Nanobody against an actinomycete FAD-binding FR-type domain: substitutions at the interface

A histidine in a β strand, between a valine and a tryptophan, is the most distinctive residue of this site. Around it the target offers a mixed surface: small and greasy side chains along the strand, and helices that carry glutamate, arginine and glutamine among alanines and leucines. The target is the FAD-binding FR-type domain-containing protein from Actinomycetes, and the binder is a nanobody of 113 residues. Nothing here is measured: the structures are modelled, and every effect on binding is read from how a structure prediction model rates the interface.

Target sequence: MNERFHALRVSEVIVETEDARSLVFDVPDDLTEEFRYRPGQFLTLHLPGTDRGTVTRCYSLSSSPHTSDPLMVTVKRTPSGRVSDWLLRSVRPGSVVHVQPPSGRFTPASLDGDFLLLAAGSGITPVISITKSVLAAGAGRVTLVYANRDERSVIFAERLGRLAAAHPDRFAVVHWLESLQGLPDAARLRTLAEPFRDRDVFVCGPGPFVAGAVGALERLGVPRERTHLEEFRPPGGAGGPDAPAGRGPSAARPACATRLQAVLP

Starting nanobody sequence: DVQLVESGGGLVQPGGSLRLSCAASESISSIYQMAWYRQGPGEQRELVAVIALNGVTIYADSVKGRFTISRDNAKNMVYLLMSNLRPEDTAVYYCNRLLGSPWGQGTQVTVSS

Here is the predicted structure of the unmutated complex.
């Protein structure tokens, strides 16, 4: 009943792009069990607001629980995003951040299947966690279609390249660069997705990208039970004072989450 | 690991042509996107052209209509045919998978009268 934020120390801040940082957390031994997670889950951070209160924000874990990765989230600065801007400017190694334990249902039921992953922008964060986990602990193949504005905005470009080189028979990355190819509409996403229509599909990104992907997958006949969606949205405007103190599940609702089409028995 | 070796650069007059080659040490048939990049003196490395496994090609605006990328998966080769070369095309040219690393030594192209 008493849901708490835990004070975690940031042990490392990694520059991913000009506008994106990875925050590595030091998890004390007595919190190890509480911070166990499944690939695709997110952390909820309790952060300073721009008004007189605090806000909560959800960031997908970009680390994998099936590797030696430390607990890590990756934050991309959004236009006019006051909280993400504060994170990028102010959080340093040694900073203390208040964090709720991992949560979320955007996660594979099994790591042993074949996967098609469709990501745009910061939507890569849960998707790379799933990718690392399937490659480390599963048997199947992963194909990632990853859309970004331009070459300089690609979060994890080098890490994805190294993963593909290490797993040439199991992992392929298809990059879509809007600066060269235009926006990835439903017809183009359908063409890219068609060879993989029999796989489990995970989609994460902004609303227009998710809508285009859903349209493509429907046209390909991919059933809803094999389609998993998570939409990244800008947080609603700055909240007033956090009168419920950012407590309870509604305060922990991820900025990137949309109600998913759950895979049910 | 796939190693990539660029060749075919040289000195050429404006308006001339060159064909760059990229030899892979092993099969590239599983590599979906191959690319050519270039880096001029004091400049950042920039993407020039991309070719996907399905044959789709994409070019930077500065080279559209003048450069042609192609791949021969059977020979593990990627090519860049450059026509109507201009002094601003002077750079070291690199082949890689799209957004891949590490980089090879590249091949120097110099366009000078």
């Amino acid at each position: 009943m008493n849901e708490r934020f835990h004070a975690l120390r940031v042990s490392e801040v990694i520059v991913e792009t000009e506008d994106a940082r990875s925050l590595v957390f030091d998890v004390p031994d007595d919190l190890t069990e509480e911070f166990r997670y499944r690939p695709g889950q997110f952390l909820t951070l309790h952060l300073p607001g721009t008004d007189r209160g605090t806000v909560t924000r959800c960031y997908s874990l970009s680390s994998s629980p099936h590797t030696s990765d430390p607990l890590m989230v990756t934050v991309k600065r959004t236009p006019s995003g006051r909280v993400s801007d504060w994170l990028l400017r102010s959080v340093r190694p040694g900073s203390v951040v208040h964090v709720q334990p991992p949560s979320g249902r955007f996660t594979p039921a099994s790591l042993d299947g074949d996967f098609l992953l469709l990501a745009a922008g910061s939507g890569i964060t849960p998707v790379i966690s799933i990718t690392k986990s399937v490659l480390a602990a599963g048997a199947g193949r992963v194909t990632l279609v990853y859309a970004n504005r331009d070459e300089r905005s690609v979060i994890f470009a080098e890490r994805l390249g190294r993963l593909a080189a290490a797993h040439p028979d199991r992992f392929a990355v298809v990059h879509w660069l809007e600066s060269l190819q235009g926006l990835p509409d439903a017809a183009r996403l359908r063409t890219l997705a068609e060879p993989f229509r029999d796989r489990d599909v995970f989609v994460c990104g902004p609303g227009p990208f998710v809508a285009g992907a859903v349209g493509a997958l429907e046209r390909l006949g991919v059933p809803r039970e094999r389609t998993h969606l998570e939409e990244f949205r800008p947080p609603g405007g700055a909240g007033g004072p956090d009168a419920p103190a950012g407590r309870g599940p509604s305060a922990a609702r991820p900025a990137c989450a949309t109600r998913l089409q759950a895979v049910l028995p | 690991d796939v190693q990539l070796v660029e060749s075919g650069g040289g000195l050429v007059q404006p308006g001339g042509s060159l064909r760059l080659s990229c030899a892979a040490s092993e099969s590239i048939s599983s590599i979906y996107q191959m690319a050519w990049y270039r880096q001029g003196p004091g400049e950042q490395r920039e993407l020039v052209a991309v070719i996907a496994l399905n044959g789709v090609t994409i070019y930077a605006d500065s080279v559209k209509g003048r450069f042609t990328i192609s791949r021969d998966n059977a020979k593990n080769m990627v090519y860049l045919l450059m026509s109507n070369l201009r002094p601003e095309d002077t750079a070291v040219y690199y082949c890689n998978r799209l957004l891949g690393s590490p980089w090879g030594q590249g091949t120097q192209v110099t366009v000078s009268s």

Numbering is sequential along each chain, so nanobody positions do not follow an antibody scheme. The histidine is target His175. In the starting model, nanobody Gln33 (CDR1) hydrogen-bonds to its backbone, while Leu98 and Leu99 (CDR3) pack against it. Leu99 also reaches target Glu151 and Val154. Tyr32 (CDR1) lies on target Val174, and Arg97 (CDR3) on target Ala165. At the other side of the interface, framework residue Leu47 meets target Leu180, Ile58 (CDR2) covers target Leu180 and Gln181, and framework Gln44 hydrogen-bonds to target Arg152.

The first variant combines three substitutions, Y32P in CDR1 with G100Y and S101G in CDR3. In the starting model Tyr32 packs on target Val174, Gly100 has no lasting contact, and Ser101 only grazes target Glu158. If the Y32P, G100Y, S101G variant is tested, it should come out ahead of the parent sequence. In the model Pro32 covers target Ala172 as well as Val174, Tyr100 lies on target Gly161, Arg162 and Ala165, and Gly101 still just grazes Glu158. The large aromatic side chain at 100 probably adds useful contact area, but the three substitutions arrive together and the gain cannot be assigned to one of them. All three are carried into the new parent sequence.

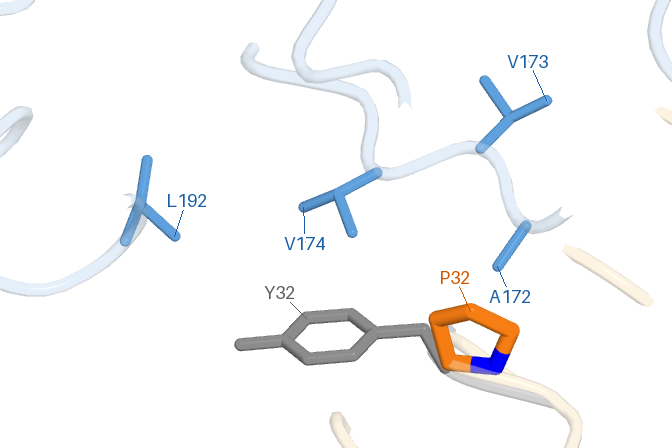
Close-up of Y32P beside target residues Ala172, Val173, Val174 and Leu192, with the old side chain gray, the new one orange and the target blue. Throughout, dashed lines are the polar contacts of just the one model drawn; some don't hold up in repeat predictions, and the text doesn't count them.

The S30G variant changes CDR1 at a residue that makes only a light contact with target Pro168. The predicted interaction between the target and the S30G variant is essentially unaffected. Gly30 makes no steady contact of its own, and the likely reading is that so slight a touch contributes little. The parent sequence stays as it was, with Ser30.

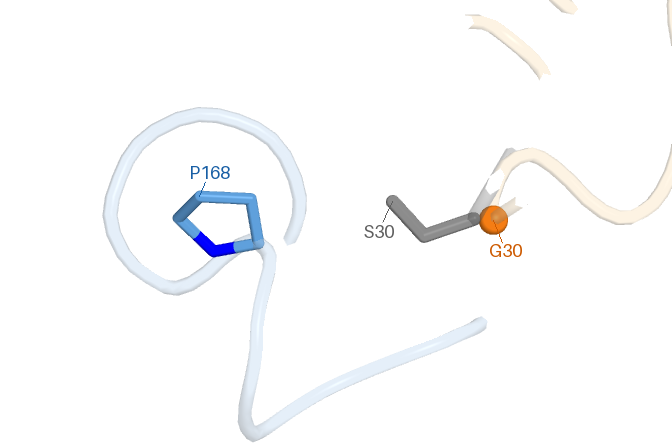
Close-up of S30G beside target residue Pro168.

L99E puts a carboxylate in the middle of CDR3, where Leu99 packs on target Glu151, Val154 and His175. Predicted affinity after L99E stands far below that of the parent sequence. The model no longer places the nanobody with any confidence, so no contacts can be read for Glu99. A charged side chain is a poor match for the greasy part of this surface, and its negative charge would also sit near that of Glu151, which probably accounts for the loss. Leu99 is kept.

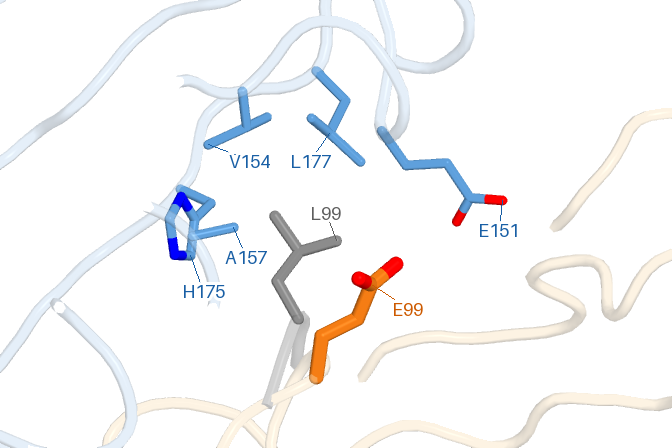
Close-up of L99E, laid onto the earlier design's pose, beside target residues Glu151, Val154, Ala157, His175 and Leu177.

Another variant changes three CDR3 residues at once: R97S, L99R and Y100N. In the parent sequence Arg97 packs on target Ala165, Leu99 on Glu151, Val154 and His175, and Tyr100 on Gly161, Arg162 and Ala165. R97S, L99R, Y100N against the target: predicted unfavorable. The nanobody settles in a different pose, in which Ser97 and Arg99 hold nothing steadily and Asn100 just grazes target Glu151. Replacing greasy and aromatic surface with smaller or more polar groups is a plausible cause, though the model cannot say which substitution does the most harm. None is carried forward.

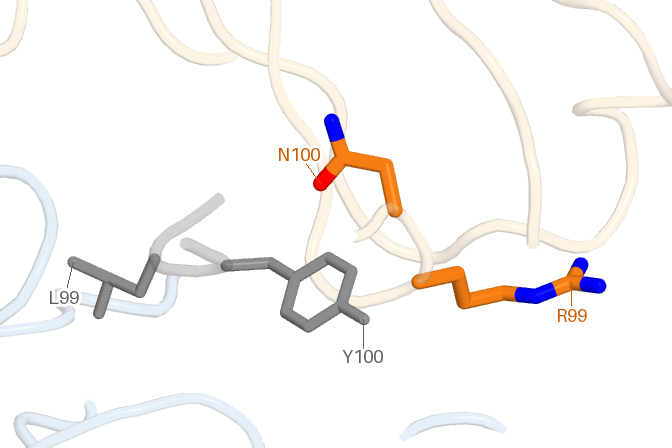
Close-up of L99R and Y100N, with the old binder laid onto the new pose and no target residue close enough to be drawn.

Y59I falls in CDR2, where Tyr59 makes only a marginal contact with target Leu180. If Y59I is tested, it should come out far behind the parent sequence. Ile59 has no steady contact, and the whole nanobody is modelled in a different pose. So large a drop is not explained by the little that Tyr59 touches; the contacts leave its cause open. Tyr59 remains.

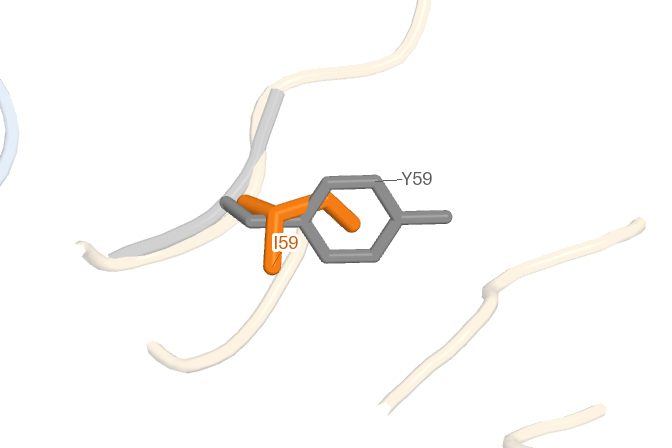
Close-up of Y59I, with the old binder laid onto the new pose and no target residue close enough to be drawn.

L99Q returns to the residue that packs on target Glu151, Val154 and His175, this time with a side chain that is polar but uncharged and not much different in size from leucine. The interaction between the target and the L99Q variant is predicted to suffer badly. Once more the model finds no placement it trusts. Since glutamine carries no charge, polarity alone seems enough to spoil this position. Leu99 is kept.

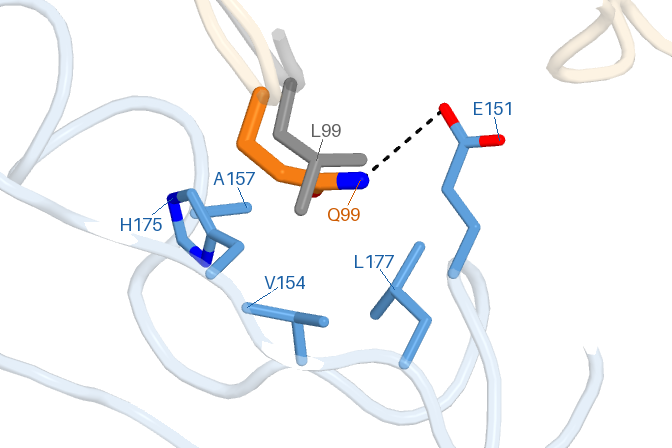
Close-up of L99Q beside target residues Glu151, Val154, Ala157, His175 and Leu177.

T57P is a CDR2 substitution at a residue with no steady contact to the target. Predicted affinity after T57P stands above that of the parent sequence. Pro57 does not touch the target steadily either, so the contacts do not explain the improvement. Pro57 joins the parent sequence.

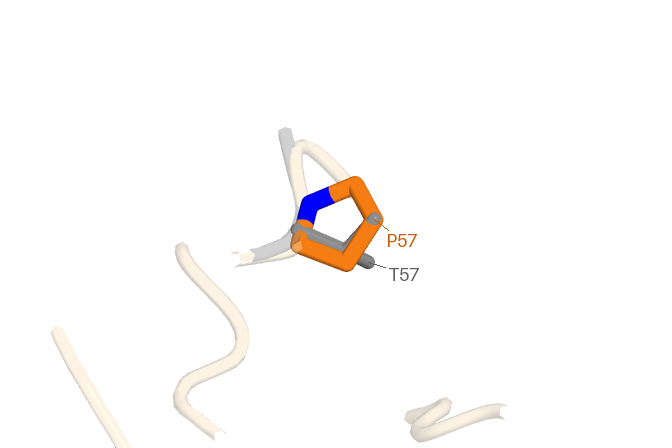
Close-up of T57P, where no target residue is close enough to be drawn.

R97G removes the whole side chain of Arg97, which packs on target Ala165 from CDR3. R97G against the target: strongly unfavorable, by prediction. Gly97 makes no steady contact and the modelled pose changes. Losing a long side chain from this part of CDR3 probably matters, although the shift in pose makes it hard to separate the lost contact from wider effects. Arg97 stays.

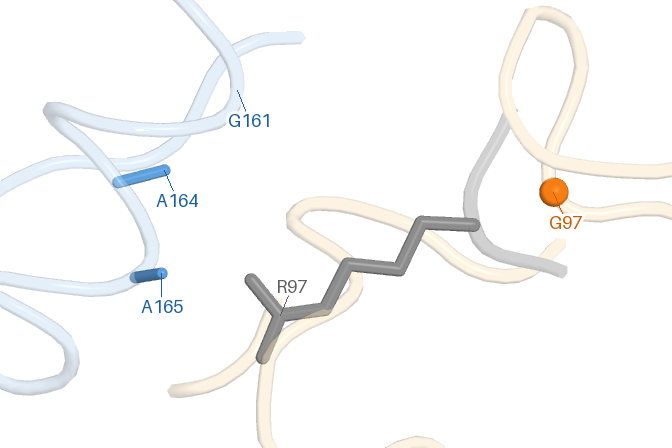
Close-up of R97G beside target residues Gly161, Ala164 and Ala165.

L99G strips position 99 of its side chain, and with it the packing on target Glu151, Val154 and His175. If L99G is tested, it should come out far behind the parent sequence. The predicted complex again has no dependable pose. Glycine brings neither charge nor a polar side chain, so the simplest inference is that the site needs greasy bulk here. Leu99 stays in place.

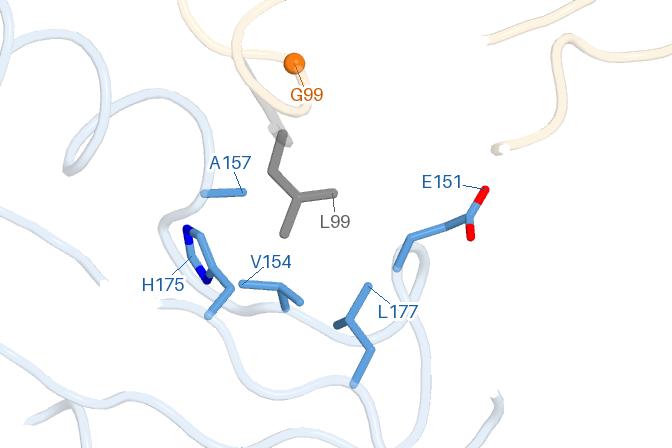
Close-up of L99G, laid onto the earlier design's pose, beside target residues Glu151, Val154, Ala157, His175 and Leu177.

L98V trims the neighboring CDR3 leucine to a slightly smaller greasy residue. In the parent sequence Leu98 has only a light contact with target His175. The interaction between the target and the L98V variant suffers heavily in the prediction. Val98 actually packs more firmly on His175, but the pose shifts, and Pro32 loses target Ala172 while Arg97 loses Ala165. The smaller side chain may no longer support the original placement; its own contact does not show why. Leu98 is retained.

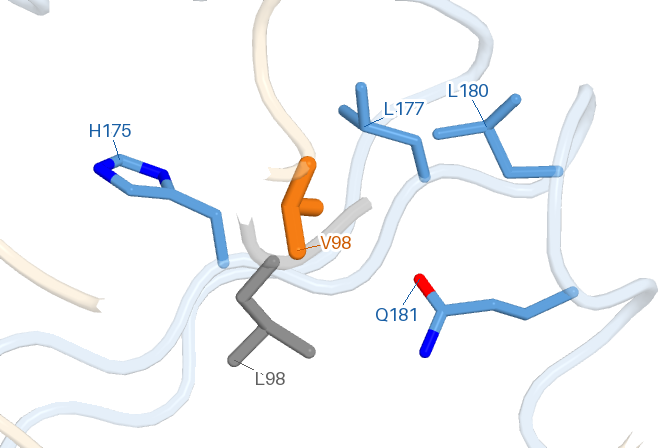
Close-up of L98V, with the old binder laid onto the new pose, beside target residues His175, Leu177, Leu180 and Gln181.

Y100L exchanges an aromatic side chain for a smaller aliphatic one. Tyr100 packs on target Gly161 and Arg162 in the current parent sequence. Predicted affinity after Y100L stands below that of the parent sequence. Leu100 keeps Gly161 but no longer packs on Arg162, which fits the loss of a broad aromatic surface. Tyr100 is kept.

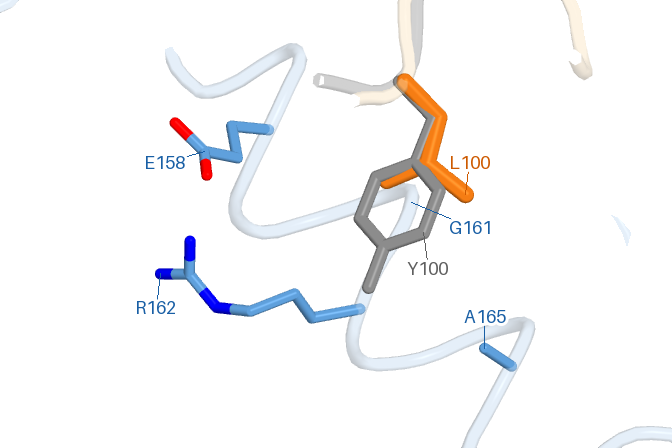
Close-up of Y100L beside target residues Glu158, Gly161, Arg162 and Ala165.

L99V makes a small change at the CDR3 residue that packs on target Glu151, Val154 and His175: the side chain is shorter but still greasy. L99V against the target: no real effect expected. Val99 packs on Val154, Ala157 and His175. Elsewhere, nanobody Tyr37 gains a hydrogen bond and packing with Glu151, and Tyr100 packs on Glu158. Keeping the greasy character probably matters more here than the exact shape. The parent sequence still carries Leu99.

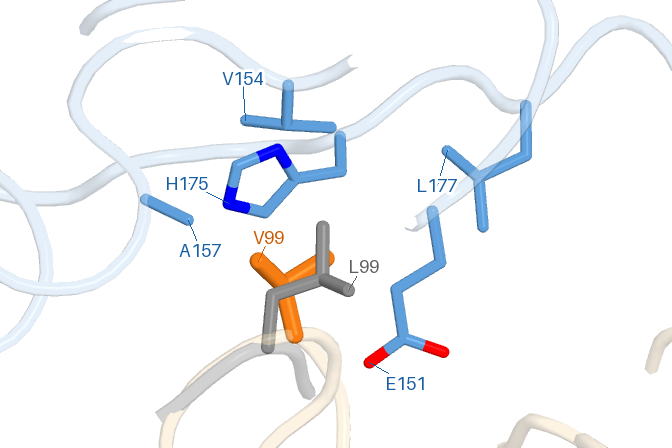
Close-up of L99V beside target residues Glu151, Val154, Ala157, His175 and Leu177.

L99D places a short, negatively charged side chain where Leu99 packs on target Glu151, Val154 and His175. If L99D is tested, it should come out far behind the parent sequence. No trustworthy pose is predicted. As with glutamate, a charge replaces greasy contact close to the like charge of Glu151, a likely reason for the failure. Leu99 remains.

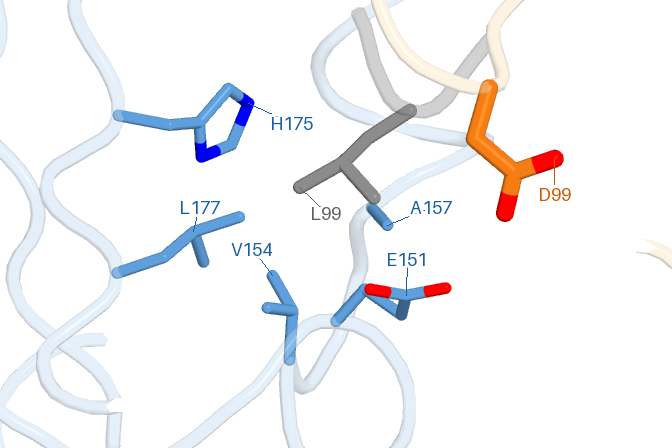
Close-up of L99D, laid onto the earlier design's pose, beside target residues Glu151, Val154, Ala157, His175 and Leu177.

Y100R swaps the aromatic ring that packs on target Gly161 and Arg162 for a long, positively charged side chain. The interaction between the target and the Y100R variant is predicted to suffer severely. Arg100 still packs on both residues and even adds a hydrogen bond to the backbone of Gly161. Contact alone is therefore not enough; a positive charge set against that of Arg162 is the likely problem. Tyr100 stays.

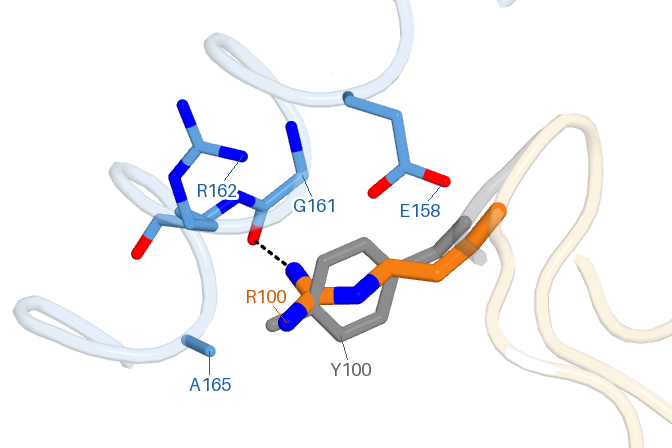
Close-up of Y100R beside target residues Glu158, Gly161, Arg162 and Ala165.

A further triple variant joins S30D, L98V and Y100H. Ser30 and Leu98 make light contacts with target Pro168 and His175 respectively, while Tyr100 packs on Gly161 and Arg162. Predicted affinity after S30D, L98V, Y100H stands far below that of the parent sequence. The model offers no reliable pose, hence no contacts to interpret. L98V alone is already predicted to be very damaging, so it may account for much of this; the shares of S30D and Y100H remain unknown. None is carried forward.

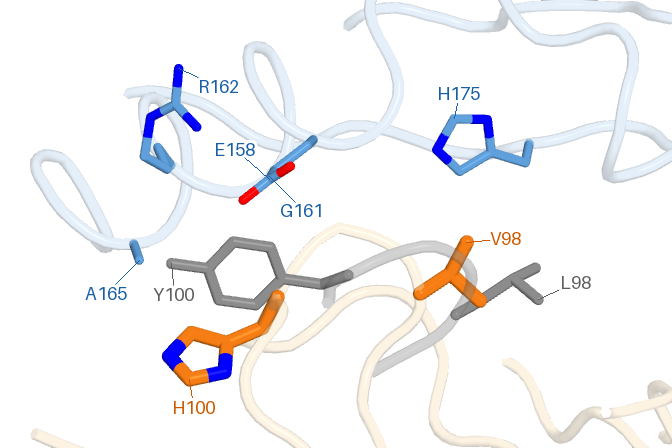
Close-up of L98V and Y100H, laid onto the earlier design's pose, beside target residues Glu158, Gly161, Arg162, Ala165 and His175.

I58D replaces a greasy CDR2 residue, which packs on target Leu180 and Gln181, with a charged one. I58D against the target: favorable, by prediction. Asp58 still packs on both residues and gains a hydrogen bond to Gln181. Framework Leu47 now also packs on target Glu151, while Pro32 loses Ala172. A polar partner for Gln181 is the likely benefit. Asp58 enters the parent sequence.

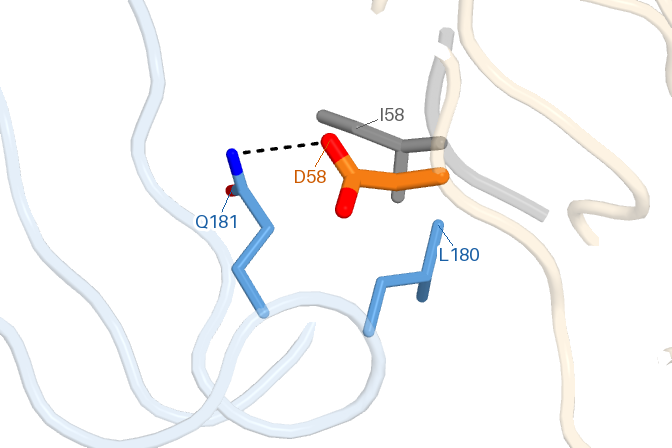
Close-up of I58D beside target residues Leu180 and Gln181.

The best design overall is therefore the one carrying Y32P, T57P, I58D, G100Y and S101G, and it is predicted to be far better than the starting nanobody.

Final nanobody sequence: DVQLVESGGGLVQPGGSLRLSCAASESISSIPQMAWYRQGPGEQRELVAVIALNGVPDYADSVKGRFTISRDNAKNMVYLLMSNLRPEDTAVYYCNRLLYGPWGQGTQVTVSS

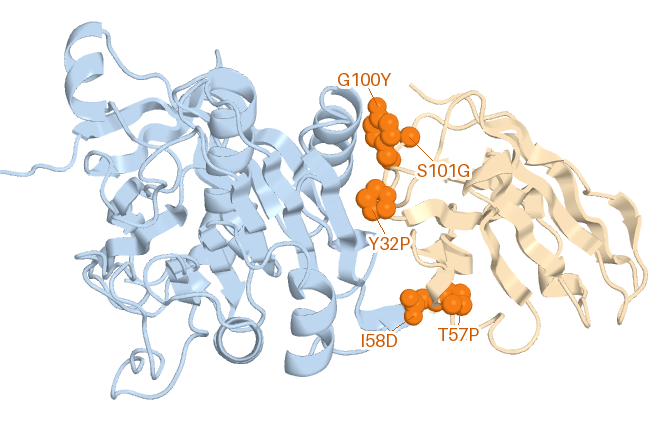
The whole final complex, with the target pale blue, the binder pale orange and the side chains that differ from the start shown as orange spheres.

What this target wants from a binder, as far as the predictions show, is a greasy center with polar contacts around it. Position 99 carries that center, against target Glu151, Val154 and His175. Leucine and valine are about equally good there, while glutamate, aspartate, glutamine and glycine are all strongly disfavored; arginine also fails, but only in a combined variant. Position 98 favors leucine over even the closely related valine, and in the final model Leu98 rests on target His175 and Leu177.

Position 100 favors tyrosine, which lies on target Gly161, Arg162 and Ala165. Leucine is predicted to be worse and arginine much worse, despite arginine's extra hydrogen bond. Asparagine and histidine appear only in losing combinations, so their own effects are unsettled. Arginine at 97 and tyrosine at 59 are best left alone: their single replacements, by glycine and isoleucine, are predicted to cost a great deal, although the final model gives neither a major contact.

At position 58, next to target Leu180 and Gln181, the predictions favor aspartate, which can both pack and hydrogen-bond. Around it, Gln33 hydrogen-bonds to the backbone of His175, the side chain of Gln44 bonds to Arg152, and the backbones of Arg45 and Leu47 bond to Arg152 and Glu151. Proline at 57 is favored for reasons the contacts do not reveal, and proline at 32 is supported only as part of a group. The predictions favor avoiding charge or polarity at 99, positive charge at 100 beside Arg162, and any trimming of Leu98.